# Exploring a nanobody interface, swap by swap

The target is a carrier domain-containing protein from Streptomycetaceae.

Target sequence: MTQHNATEIDRIVLDYLASHSTDSEPAREEDLFETGRVNSLFAIQLMSFLESRFGVEVDVDDLNLRNFASIAKITDFVQRKQLEADPA

Starting nanobody, numbered sequentially rather than by an antibody scheme: QLQLVESGGGLVQAGGSLRLSCTASGSTSVMGWFRQGPGKEREFVAVINLNTGRIYYVDSVKGRFTISRDNAKNTLYLQMNSLKSEDTAVYYCAALARRGGNSYEYWGKGTRVTVSS

Structure prediction before any mutation:
């Protein structure tokens, strides 16, 4: 299963964050770096999870804070990477 | 509290090699190296996810630097080959470790690398 809709990706990422934090679930548009839910090293761990869980390839150029600034942005990033891996 | 102790920095001629070491006092999920050159912001160099083995390098060091780990010694290494003056920086070991259900970022005090021509 390599294709997921946005709602599925949101839930998978939210569950991952919950397994690594005691904080309440973030809102979809909440800035994860400004609120301290994600830092640079945790972003690396998250990237490895996304690669494995969704079958996408994440590289160093993808370590852009914009990609991981919110649940919405992470989901958009995963969807873009899935389209790149399976273009038409 | 997790402690990270770096070693291996020094003065080296351009084209030479150095091996940095970082020993962690406890279990970590991610470890890596960052550096800060004179007048520059701290930048990512190399990291490893210790649970999956996935490694990332900044493009400027690919093919020249190699990250590795000795699990028995809880030690991370950075083998730096073909060193250039641009590699001159203070190199910091960093790690992510879990405490009480949360993940925290830890940093060493740094080790200086100077590459001279």
């Amino acid at each position: 299963m390599t294709q997921h809709n946005a709602t599925e990706i949101d839930r998978i990422v939210l569950d991952y964050l919950a397994s690594h934090s005691t904080d309440s679930e973030p809102a979809r548009e909440e800035d994860l770096f400004e609120t301290g839910r994600v830092n640079s090293l945790f972003a690396i761990q998250l990237m490895s999870f996304l690669e494995s869980r969704f079958g996408v390839e994440v590289d160093v150029d993808d370590l852009n804070l914009r990609n991981f600034a919110s649940i919405a942005k992470i989901t958009d990033f995963v969807q873009r990477k899935q389209l790149e891996a399976d273009p038409a | 509290q997790l402690q990270l102790v770096e070693s291996g920095g020094g003065l080296v001629q351009a084209g030479g090699s150095l091996r940095l070491s970082c020993t962690a006092s406890g279990s970590t999920s991610v470890m890596g190296w960052f550096r800060q050159g004179p007048g520059k912001e701290r930048e990512f160099v190399a990291v490893i996810n210790l649970n999956t083995g996935r490694i990332y390098y900044v493009d400027s060091v690919k093919g020249r630097f190699t990250i590795s780990r000795d699990n028995a010694k809880n030690t991370l290494y950075l083998q730096m080959n073909s060193l250039k003056s641009e590699d001159t920086a203070v190199y910091y070991c960093a790690a992510l470790a879990r405490r009480g259900g949360n993940s925290y970022e830890y940093w060493g005090k740094g080790t200086r690398v100077t590459v001279s021509s």

All structures and binding outcomes here are computed predictions, not laboratory measurements.

## Arg54 to Tyr

Is the binder predicted to be weaker or stronger with Arg54 to Tyr? Weaker. Arg54 forms a salt bridge with the target's Glu51 and a hydrogen bond to its Val58 backbone. The variant cannot be placed reliably, but losing the charge pair is a plausible cause. The starting sequence remains our working design.

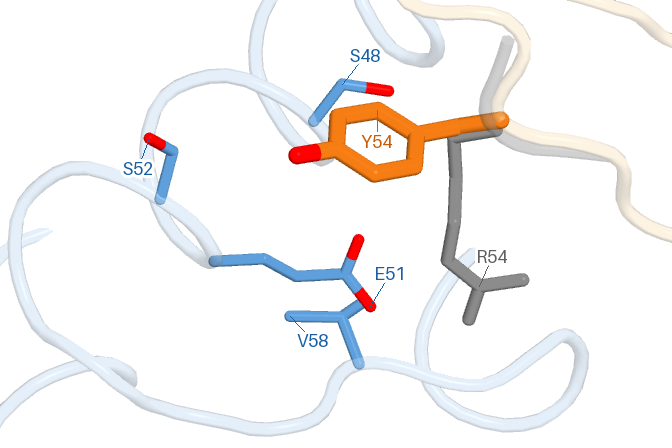
Arg54 to Tyr is overlaid on the earlier pose near Glu51 and Val58, with the old side chain gray, the new one orange and target residues blue. In every panel, a dashed line is a polar contact in that particular model; the text goes by what most predictions agree on, which may be fewer bonds.

## Arg98 to Trp

Is Arg98 to Trp expected to improve binding, or is it a liability? It's a liability. Arg98 rests against the target's His20 and hydrogen-bonds to its Ser19 backbone. Tryptophan's position is uncertain; its double ring may be too bulky here.

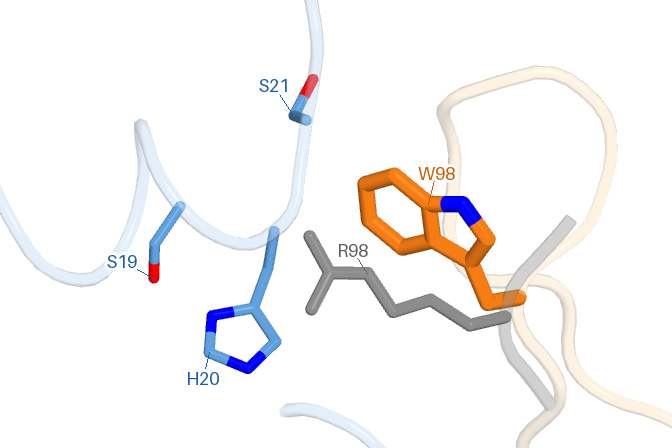
Arg98 to Trp appears beside target Ser19 and His20.

## Glu105 to Ile

With Glu105 to Ile, would you predict a stronger or weaker binder? Weaker. Glu105 lies against target Asn39 and Leu41, where a loop enters a helix. No dependable pose emerges, though exposed backbone at a helix start often favors an acidic side chain over a greasy one.

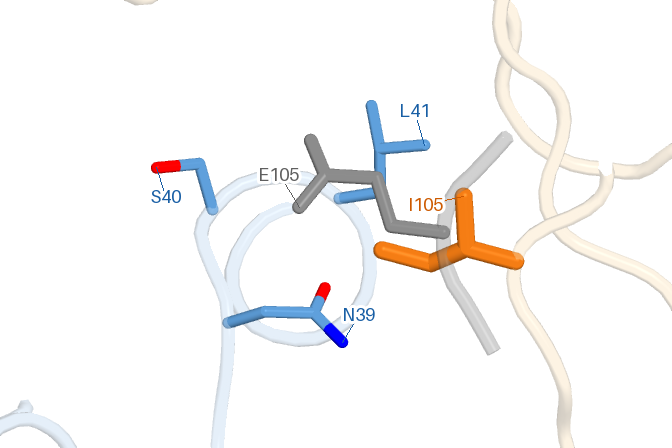
Glu105 to Ile is shown with target Asn39, Ser40 and Leu41.

## Val47 to Asp and Gly101 to Leu

What would you anticipate from Val47 to Asp together with Gly101 to Leu? A large decline in predicted binding. Val47 touches target Ile44, while Gly101 bonds backbone to backbone with target Ser21. A charge against a hydrophobic patch or a crowded loop could each hurt, but this step yields no clear pose and cannot separate them.

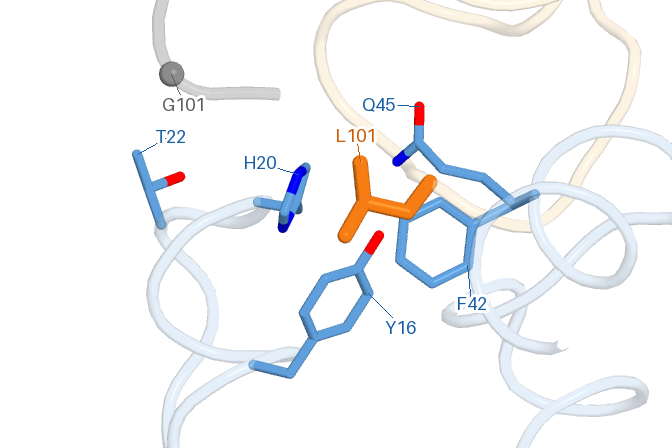
Gly101 to Leu is overlaid on the earlier pose near target His20, Thr22 and Phe42.

## Asn49 to Leu

Does Asn49 to Leu weaken or strengthen the modelled association? It strengthens it, and the swap joins the working design. Leucine gives up asparagine's hydrogen bond to target Ser48 but still touches that residue.

Elsewhere, binder Phe44 gains contact with target Ile44, and binder Ser103 gains a backbone bond to target His20, while binder Arg54 loses its bond to target Val58. A moderately sized hydrophobic side chain may help the binder settle against this helix.

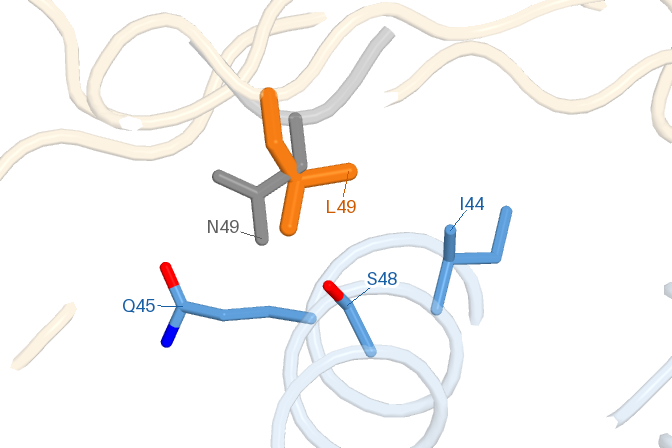
Asn49 to Leu appears with target Ile44, Gln45 and Ser48.

## Gly101 to Pro

Should you prioritize Gly101 to Pro? There is no particular reason to; predicted binding is about the same. Proline keeps the backbone bond to target Ser21 and touches target Thr22, but binder Asn102 loses a hydrogen bond to that threonine. These changes may cancel, and glycine stays.

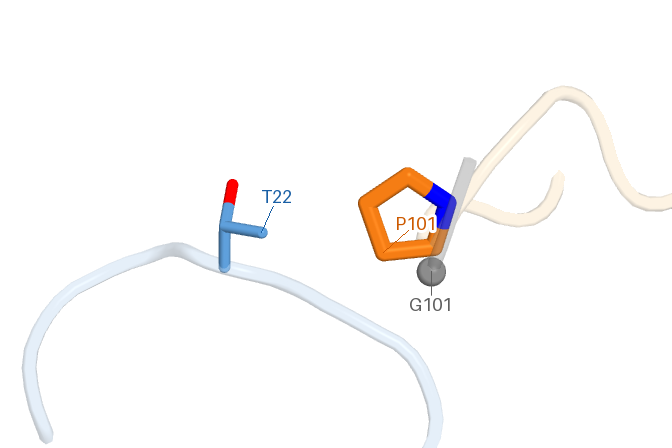
Gly101 to Pro is shown beside target Thr22.

## Leu96 to Val and Glu105 to Pro

Weaker or stronger: the binder with Leu96 to Val and Glu105 to Pro? Far weaker, by prediction. Leu96 nestles against target Leu41, Phe42 and Gln45, and Glu105 now hydrogen-bonds to the Leu41 backbone. The new arrangement is unresolved, but valine's shorter reach and proline's inability to make that bond could both contribute.

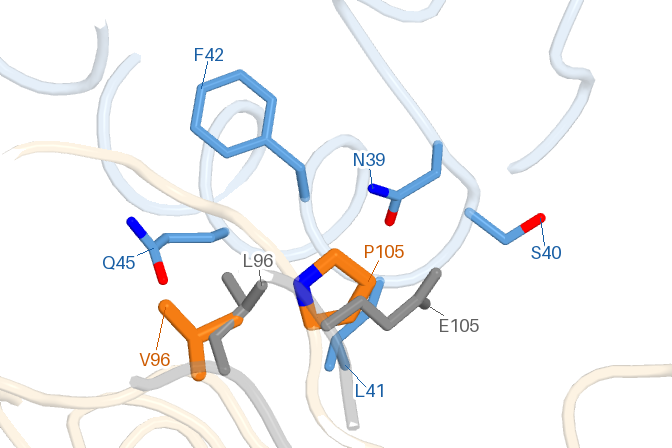
Leu96 to Val and Glu105 to Pro appear near target Asn39, Leu41 and Phe42.

## Leu49 to Tyr and Gly101 to Leu

Does pairing Leu49 to Tyr with Gly101 to Leu help, or is it a liability? It's a severe predicted liability. Leu49 touches target Ser48 and Gly101 bonds to target Ser21, whereas the variant finds no convincing fit. Both steps containing Leu101 fare badly, which casts suspicion on it, but neither tests it alone.

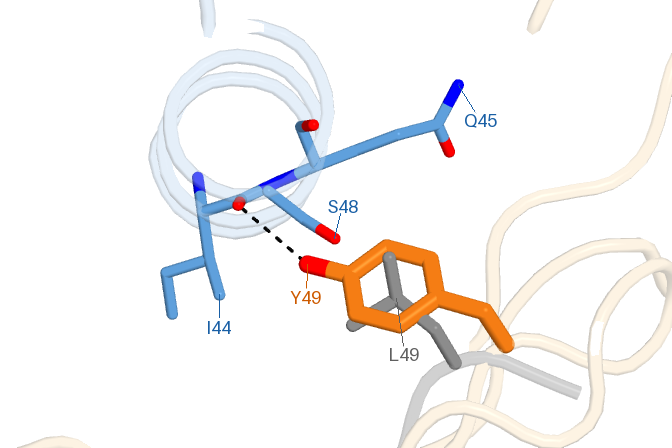
Leu49 to Tyr is shown with target Ile44, Gln45 and Ser48.

## Val30 to Ile and Asn102 to Arg

With Val30 to Ile and Asn102 to Arg, would you expect a stronger or weaker binder? Weaker. Position 30 shifts its contact from target Gln45 to Leu41 and Ile44. Arg102 gains a salt bridge to target Asp23 but drops asparagine's bond to the Thr22 backbone.

Binder Gly101 also loses its bond to target Ser21. The lost backbone bonds may outweigh the gains, though neither swap can be blamed alone.

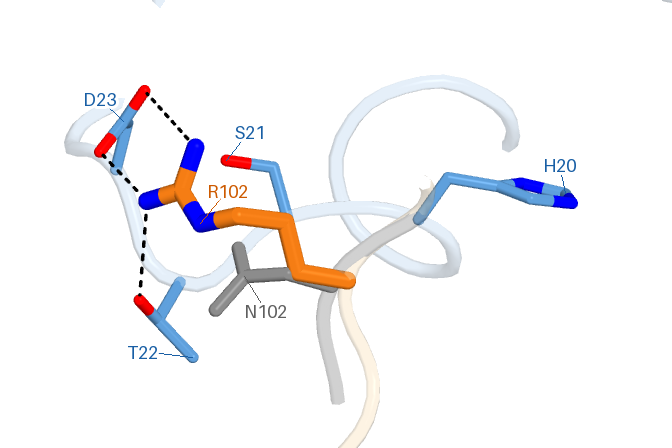
Asn102 to Arg appears beside target Thr22 and Asp23.

## Arg98 to Tyr

What outcome would you anticipate for Arg98 to Tyr? An improvement in predicted binding, so the working design takes it on. Like arginine, tyrosine touches the target's His20 and bonds to its Ser19 backbone, so the contacts do not explain the gain.

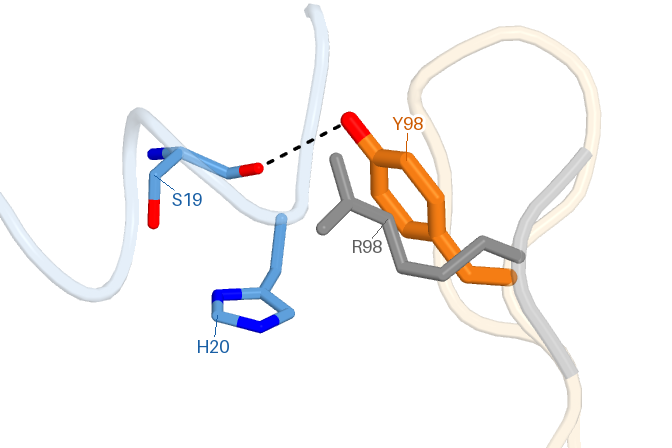
Arg98 to Tyr is shown with target Ser19 and His20.

## Asn102 to Asp and Glu105 to Gln

Do Asn102 to Asp and Glu105 to Gln weaken or strengthen the computed association? They weaken it greatly. Asn102 bonds to target Thr22 and Glu105 to the target's Leu41 backbone; their replacements cannot be located with confidence. Both swaps preserve shape but alter charge. Asp102 might repel target Asp23, and Gln105 might hold the helix start less well.

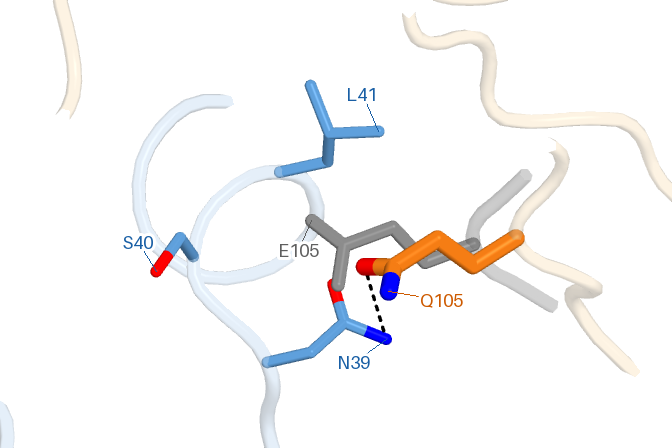
Glu105 to Gln appears near target Asn39, Ser40 and Leu41.

## Asn102 to Arg and Ser103 to Asn

Should you prioritize Asn102 to Arg with Ser103 to Asn? Yes; predicted binding rises, and both enter the working design. Position 102 trades its bonds to target Thr22 for a salt bridge with Asp23 and bonds to the Thr35 and Gly36 backbones, despite approaching the target's positive Arg37. Asn103, like serine, engages target His20 and Phe42, and adds a backbone bond to Asn39.

Binder Glu105 gains a bond to the target's Ser40 backbone, while binder Tyr98 loses its bond to target Ser19. The wider polar network probably helps, but the credit belongs to the pair.

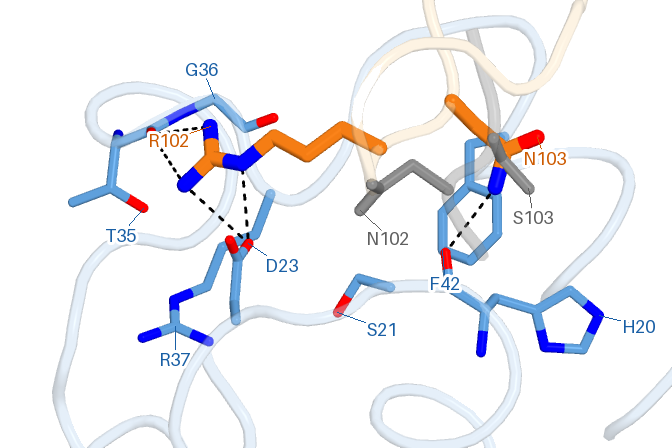
Asn102 to Arg and Ser103 to Asn are shown among target His20, Asp23, Thr35, Gly36 and Phe42.

## Gly101 to Ala

Is the binder with Gly101 to Ala modelled as weaker or stronger? Weaker. This position's backbone bond moves from target Thr22, its partner since the previous step, back to Ser21. Binder Arg102 and Asn103 lose their bonds to target Thr35 and Asn39. Since proline was tolerated earlier, the preference for glycine may depend on these new neighbors.

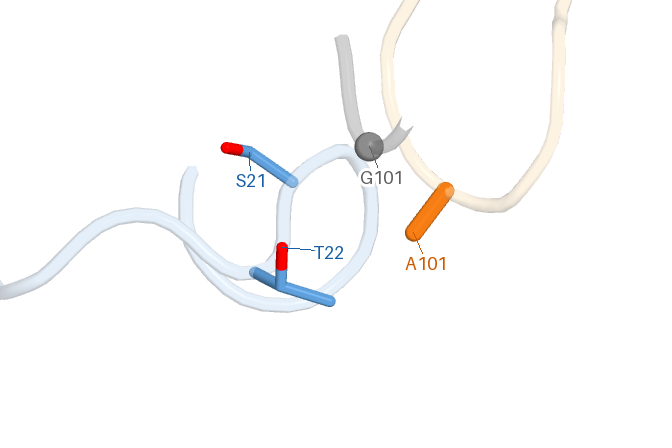
Gly101 to Ala appears beside target Ser21 and Thr22.

## Ser29 to Thr

Does Ser29 to Thr improve predicted binding, or is it a liability? Neither; it's about neutral, and serine stays. Both residues only graze target Gln45, so the extra methyl group probably has little to act on.

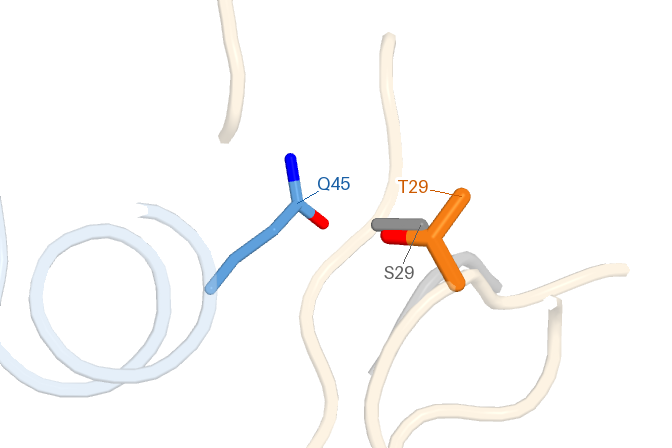
Ser29 to Thr is shown near target Gln45.

## Glu105 to His

With Glu105 to His, would you predict a stronger or weaker binder? Much weaker. Histidine still touches target Asn39 and Leu41 but loses glutamate's hydrogen bonds to the Ser40 and Leu41 backbones. Binder Arg102 and Asn103 lose bonds too. This suggests that the carboxylate caps the target helix, accepting bonds from backbone NH groups in a way that packing cannot replace.

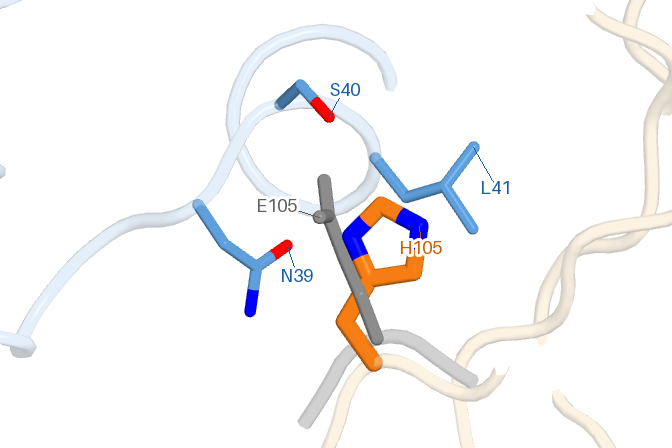
Glu105 to His appears with target Asn39, Ser40 and Leu41.

## Val30 to Leu

What would you anticipate from Val30 to Leu? Essentially no change in computed binding, so valine stays. Leucine keeps the contact with target Gln45 and reaches Ile44, but binder Tyr56 and Glu105 lose some packing, perhaps offsetting the gain.

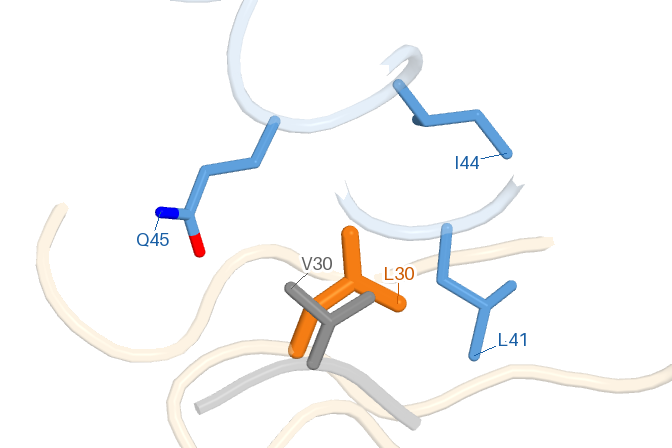
Val30 to Leu is shown beside target Leu41, Ile44 and Gln45.

## Arg54 to Asp and Leu96 to Lys

Do Arg54 to Asp and Leu96 to Lys weaken or strengthen the predicted association? They weaken it sharply. Arg54 pairs with target Glu51, and Leu96 covers target Leu41 and Phe42. Without a trustworthy pose, we can only infer that aspartate repels the glutamate, that lysine brings charge into a hydrophobic patch, or both.

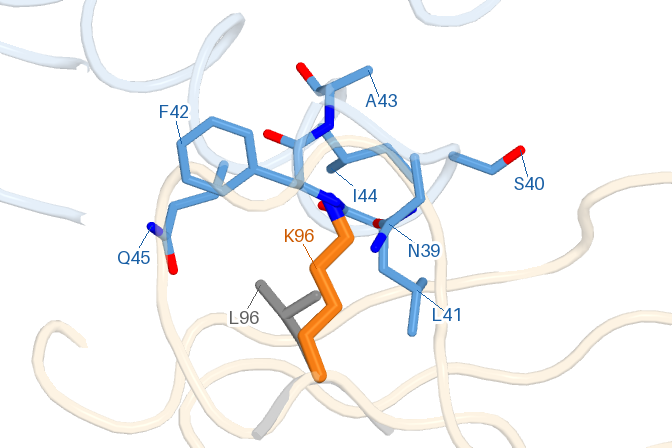
Leu96 to Lys is overlaid on the earlier pose near target Leu41 and Phe42.

## What this target wants

The best design carries Asn49 to Leu, Arg98 to Tyr, Asn102 to Arg and Ser103 to Asn. It is predicted to bind far better than the start, with moderate confidence in its modelled interface.

Final sequence: QLQLVESGGGLVQAGGSLRLSCTASGSTSVMGWFRQGPGKEREFVAVILLNTGRIYYVDSVKGRFTISRDNAKNTLYLQMNSLKSEDTAVYYCAALAYRGGRNYEYWGKGTRVTVSS

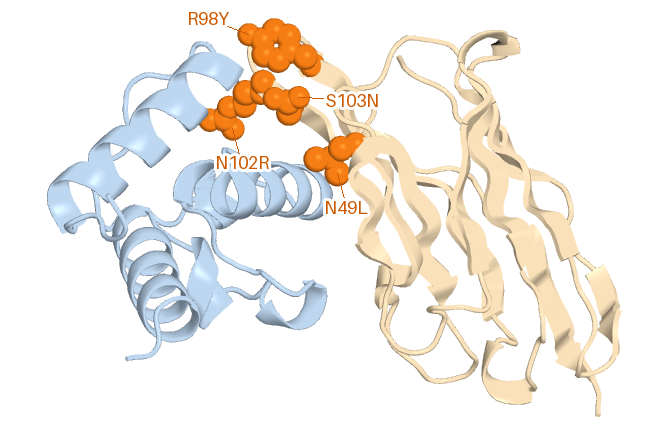
The final complex shows the target in pale blue and the binder in pale orange, with changed side chains as orange spheres.

The predictions favor a hydrophobic center, with binder Phe34, Phe44, Val47, Tyr56 and Leu96 covering the target's Leu41, Phe42 and Ile44, and binder Leu49 alongside. Of these, Phe34, Phe44 and Tyr56 are supported by contacts alone, since no step changes them.

Around that center, they favor specific polar partners: Glu105 at the target's Ser40 and Leu41 backbones, Arg54 opposite target Glu51, and Arg102 with Asn103 reaching the target's loops, preceded by a flexible Gly101. Tyrosine is preferred at binder position 98 for unclear reasons, while positions 29 and 30 tolerate the conservative single swaps tried.

The predictions argue against replacing Glu105, removing the positive charge at 54 or putting tryptophan at 98. Less certainly, because the evidence comes from paired swaps, they also disfavor charges at 47 or 96 and leucine at 101.